Nanobody variants against Ta1429

Target, UPF0159 protein Ta1429 from Thermoplasma acidophilum: EKVRLIKYSNEREEMQKVLALLMYPFAEDASGIISRIKAMELSEASAILERIRDLRKNRRMKVGRPFEAVNYVFEVTTNYGAFRDLQRHRFLSIVRKPLTVSYGFDVPPIIAKMPDLSEEYAEAMKDAERVYRIIKERYGAWIAQYAVPFAYRYPVVFTTNLAEATYFIELRSTPQAHFDLRDIAIRMYNEIKSVHPSLAGIIKFV

Starting nanobody (numbered sequentially, not by an antibody scheme): QVQLVESGGALVQPGGSLRLSCAASGFTFSSYTMRWYRQAPGKEREWVAGITGQKGSITYEDSVEGRFTISRDDARNTVYLQMNSLKPEDTAVYYCTKDYTKGNMLYTSWYWGQGTQVTVSS

All structures and effects on binding below came from a prediction model and are plausible estimates, not measurements.

1. According to the prediction, aspartate in place of Thr108 made the binder far worse at holding the target. In the starting design, the first baseline, this CDR3 threonine lay against target Leu5, hydrogen-bonded to its backbone, and paired backbone to backbone with target Ile6. With aspartate, the binder could not be placed reliably. A charge was probably hard to accommodate so close to a leucine and a strand backbone. Thr108 stayed.

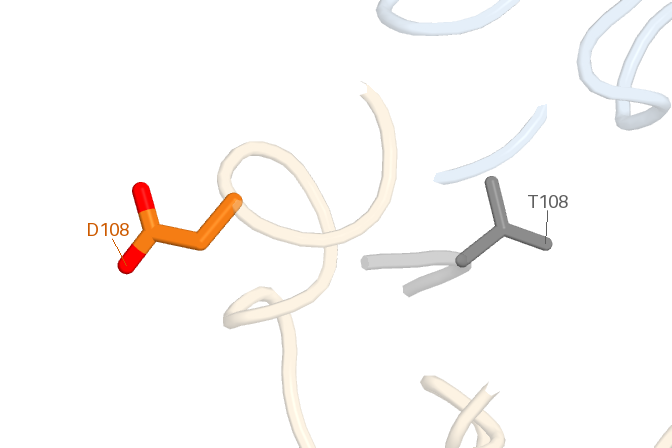
Aspartate (orange) in place of Thr108 (gray), with the old binder laid onto the new pose and no target residue, otherwise blue, near enough to draw. Each close-up shows one of several predicted models, with close polar atoms joined by dashes; the description keeps to bonds found in a majority of the models.

2. Versus the baseline, the design with methionine in place of Tyr107 was predicted to bind far worse. The CDR3 tyrosine had rested against target Lys7, and without it no dependable complex emerged. A flat ring may have supported the lysine's long aliphatic stem better than a flexible methionine could. The replacement was dropped.

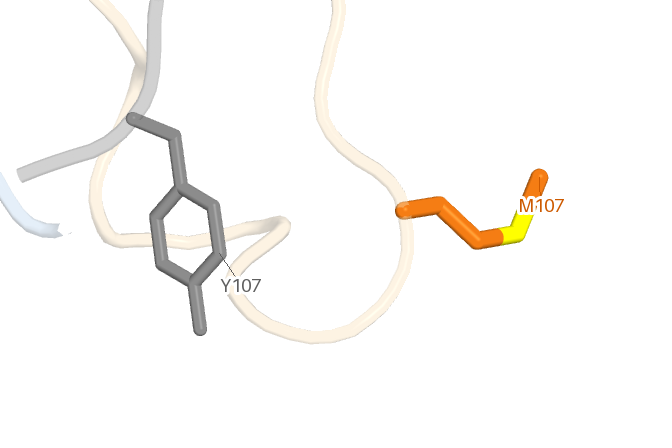
Methionine in place of Tyr107, with the old binder overlaid on the new pose and no target residue within drawing range.

3. Phenylalanine in place of Thr101: predicted binding deteriorated sharply against the baseline. This CDR3 threonine had no steady contact with the target, yet the new design lacked a trustworthy binding pose. The contacts did not explain the loss, and the baseline stood.

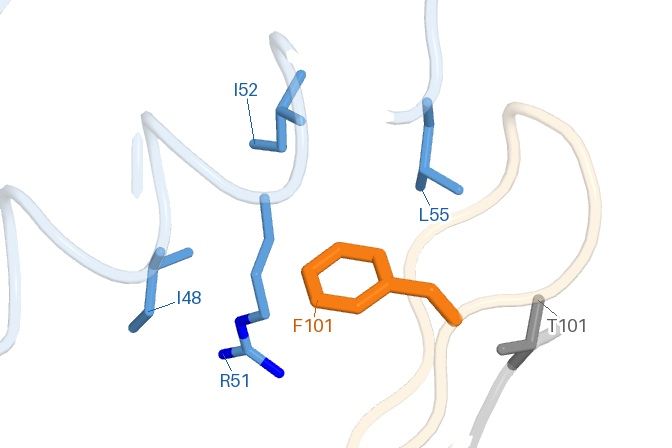
Phenylalanine in place of Thr101, with the old binder overlaid on the new pose and target Ile48, Arg51, Ile52 and Leu55 drawn.

4. With tyrosine in place of Thr101, predicted affinity went up. Where threonine had made no lasting contact, tyrosine just grazed target Asn10. In CDR2, Thr52 gained packing against target Pro197 and Lys55 formed a salt bridge with target Glu41, while binder Leu106 lost touch with target Ser9 and Asn10. Tyrosine differs from phenylalanine only by a hydroxyl, which threonine also carries, so a polar group may have suited this peripheral site. This design became the baseline.

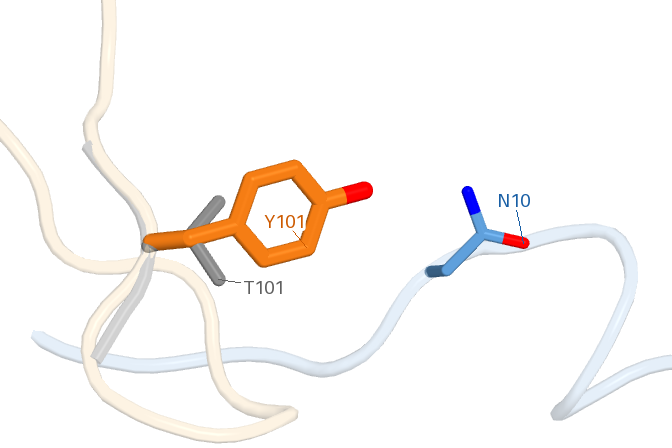
Tyrosine in place of Thr101, shown with target Asn10.

5. Valine in place of Asp99 left the binder, by the prediction, far less able to hold the target. The CDR3 aspartate had both packed against target Tyr8 and hydrogen-bonded to it. Valine's side chain cannot form that bond, a likely reason why the model found no convincing placement. Asp99 was retained.

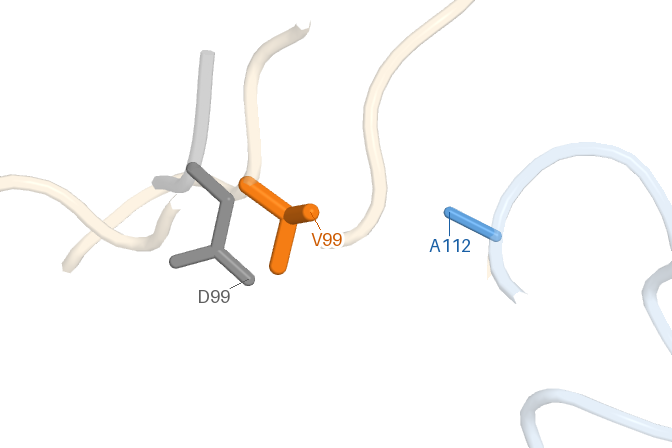
Valine in place of Asp99, with the old binder overlaid on the new pose and target Ala112 drawn.

6. Compared with the baseline, asparagine in place of Thr59 gave weaker modelled binding. At this CDR2 position, both side chains lay against Lys193 and Pro197 on the target's helical surface. The losses came elsewhere: binder Lys55 gave up its salt bridge to target Glu41, and binder Met105 its packing against target Tyr8. The longer amide may have nudged the binder's seating. It was not kept.

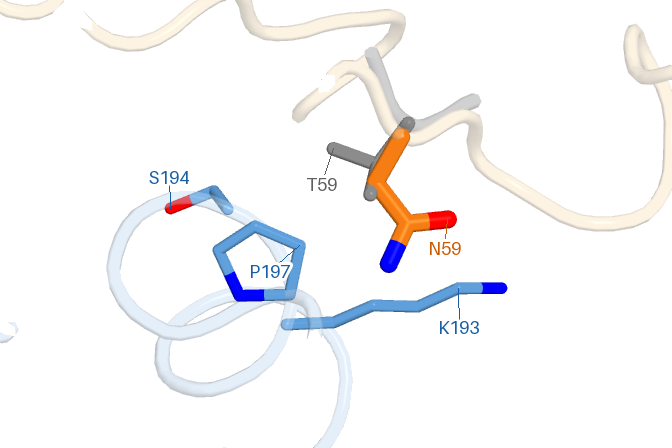
Asparagine in place of Thr59, shown with target Lys193, Ser194 and Pro197.

7. Serine in place of Thr59: computed binding improved over the baseline. Threonine had only packed against target Lys193 and Pro197, whereas serine hydrogen-bonded to the Lys193 backbone and still met Pro197. Removing the methyl plausibly let the hydroxyl approach the helix more favorably. Binder Leu106, Thr108 and Trp110 gained packing against target Asn10, Tyr8 and Glu1, respectively, although binder Thr52 left Pro197. Ser59 was carried forward with Tyr101.

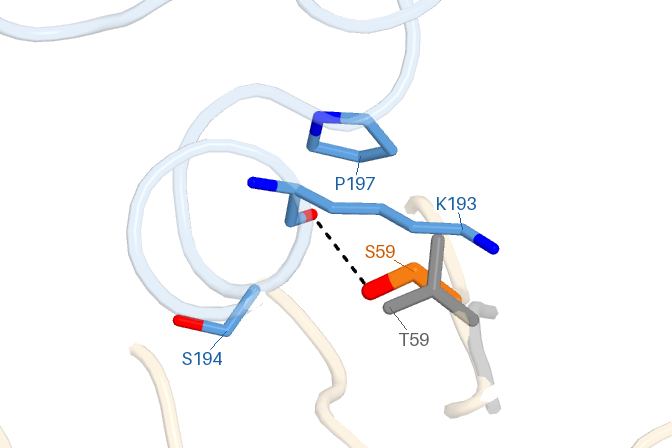
Serine in place of Thr59, shown with target Lys193, Ser194 and Pro197.

8. With glutamine in place of Met105, expected affinity was essentially flat. The CDR3 methionine had stretched along target Lys7, Tyr8 and Ser9. Glutamine kept the Lys7 contact and hydrogen-bonded to Ser9, perhaps an even trade of packing for polar bonding. Elsewhere, binder Thr52 regained target Pro197 and binder Arg35 lost target Val195. The baseline was unchanged.

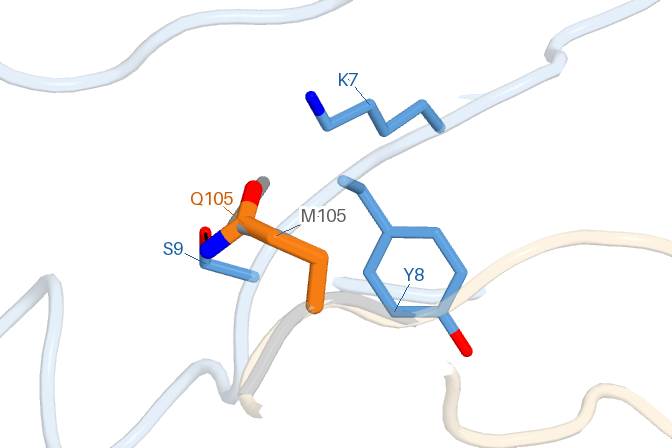
Glutamine in place of Met105, shown with target Lys7, Tyr8 and Ser9.

9. The prediction was that asparagine in place of Gly50 made the binder much worse at holding the target. The CDR2 glycine had only brushed target Ser194; asparagine pressed against it and hydrogen-bonded to its backbone. Other bonds appeared too, including a salt bridge from binder Glu65 to target Lys193. However, binder Arg45 lost its salt bridge to target Glu1, and binder Arg35 and Tyr37 lost packing against target Val195 and Glu191. The added bulk probably shifted a closely fitted surface. Gly50 stayed.

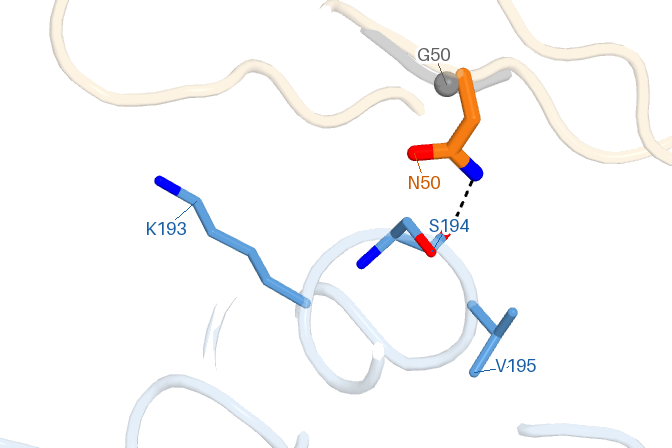
Asparagine in place of Gly50, shown with target Lys193, Ser194 and Val195.

10. Against the baseline, the design with valine in place of Ser59 was computed to bind far worse. Valine touched target Lys193, Ser194 and Pro197 but could not reproduce serine's bond to the Lys193 backbone. Binder Arg35, Tyr37 and Glu44 lost packing along the helix, despite a new salt bridge from binder Glu46 to target Arg187. Both the missing hydroxyl and the extra bulk may have contributed. The replacement was discarded.

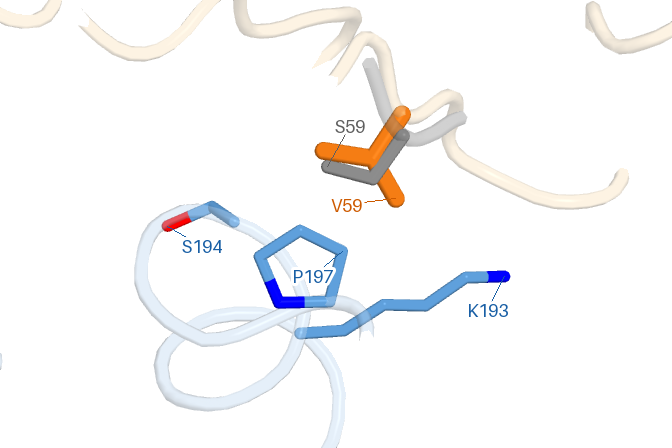
Valine in place of Ser59, shown with target Lys193, Ser194 and Pro197.

11. With glutamate in place of Met105, predicted binding improved slightly over the baseline. Of methionine's contacts with target Lys7, Tyr8 and Ser9, glutamate kept only the first. Binder Trp110 gained packing against target Leu5, and binder Arg35 lost it against target Val195. Since neutral glutamine had made little difference, attraction to the positive lysine was a possible cause, though no salt bridge was seen. Glu105 joined the baseline.

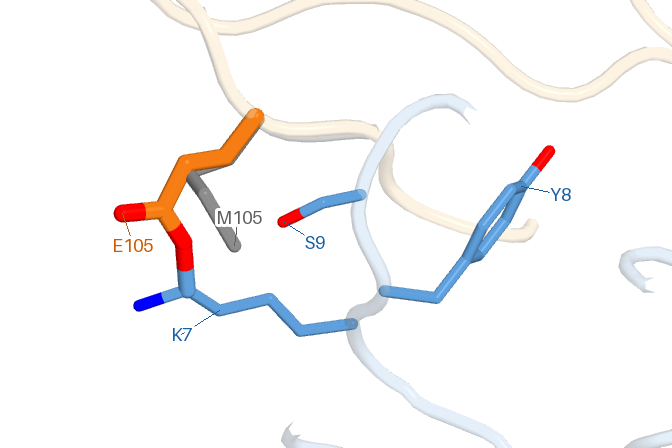
Glutamate in place of Met105, shown with target Lys7, Tyr8 and Ser9.

12. For phenylalanine in place of Ser59, modelled affinity fell steeply. Serine had fitted against target Lys193 and Pro197 while bonding to the lysine's backbone; the new design yielded no credible pose. The ring offered no hydroxyl and was probably too large for the space. Ser59 remained.

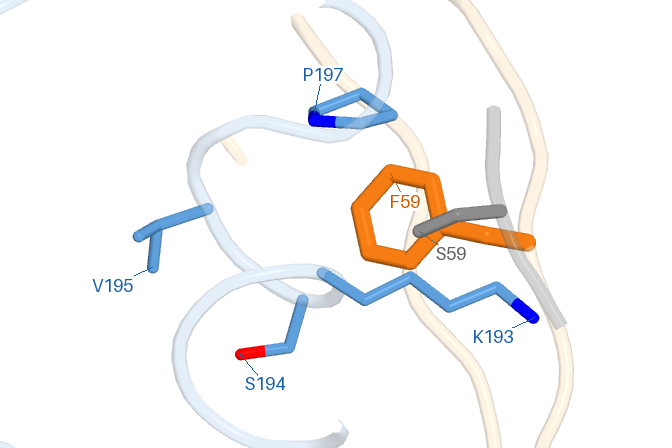
Phenylalanine in place of Ser59, shown with target Lys193, Ser194, Val195 and Pro197.

13. According to the model, phenylalanine in place of Lys55 weakened the binder's hold. In this baseline, the CDR2 lysine only skimmed target Leu42, whereas phenylalanine packed against both Leu42 and Arg12. Elsewhere, binder Glu44 gained a bond to the backbone of target Lys2 but came near the like-charged Glu1. Binder Arg45 and Trp110 lost hydrogen bonds to target Arg187 and Leu5, and binder Ser59 left target Pro197. These costs apparently outweighed the added packing, and Lys55 was kept.

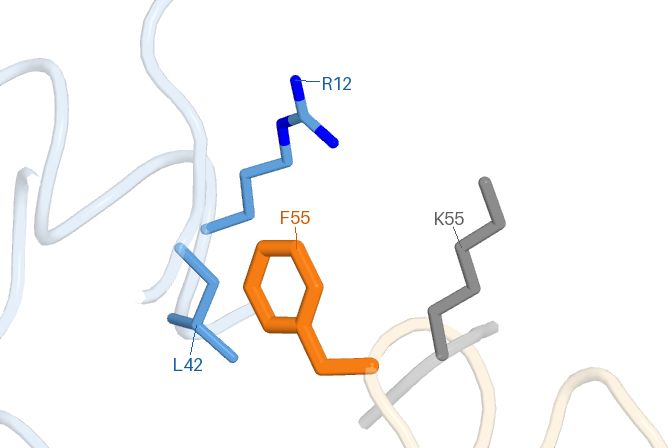
Phenylalanine in place of Lys55, shown with target Arg12 and Leu42.

14. Versus the baseline, the design with phenylalanine in place of Leu106 was expected to bind about equally well. Both CDR3 residues paired backbone to backbone with target Tyr8 and packed against Tyr8 and Asn10; the ring also reached Ser9. Binder Glu46 gained a salt bridge to target Arg187, but binder Glu44 approached target Glu1, and binder Tyr107 and Trp110 lost some strand packing. The backbone bond may have mattered more than which hydrophobic side chain accompanied it. Leu106 stayed.

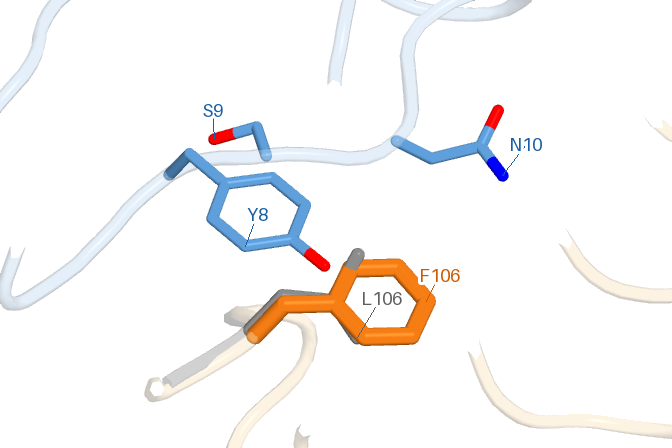
Phenylalanine in place of Leu106, shown with target Tyr8, Ser9 and Asn10.

The best design carried Ser59, Tyr101 and Glu105. It had a confidently modelled interface and was predicted to bind far better than the start.

Final sequence: QVQLVESGGALVQPGGSLRLSCAASGFTFSSYTMRWYRQAPGKEREWVAGITGQKGSISYEDSVEGRFTISRDDARNTVYLQMNSLKPEDTAVYYCTKDYYKGNELYTSWYWGQGTQVTVSS

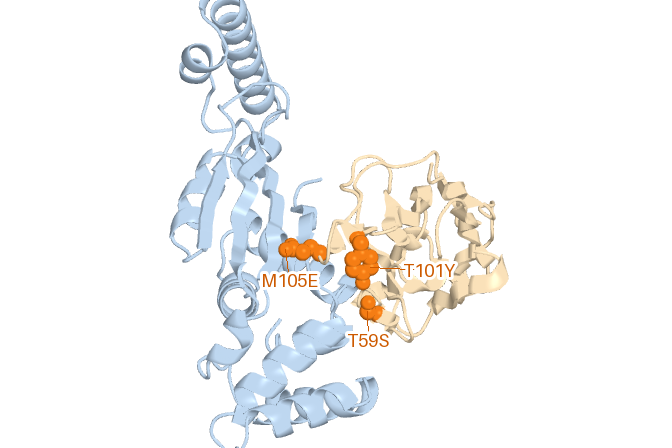
The whole final complex, with the target pale blue, the binder pale orange, and the changed side chains Ser59, Tyr101 and Glu105 as orange spheres.

The predictions favored a binder that held two target surfaces together. Along the target's N-terminal strand, CDR3 supplied backbone pairing through Leu106 and Thr108, a hydrogen bond from Asp99 to target Tyr8, and aromatic packing from Tyr107 and Trp110. On the helical side, binder Arg35 and Tyr37 engaged target Glu191, binder Asp62 paired with target Lys193, and binder Trp47 lay across the helix, although these four were never varied.

The preferred side chains were a small hydroxyl-bearing serine at binder position 59, tyrosine at 101 and, by a slight margin, glutamate at 105, while 106 accepted leucine or phenylalanine. The predictions argued against added bulk at 50 or 59, valine at 99, methionine at 107, aspartate at 108, and phenylalanine at 55 or 101. Extra local contacts at 50 and 55 were disfavored, seemingly because they came at the expense of the wider interface.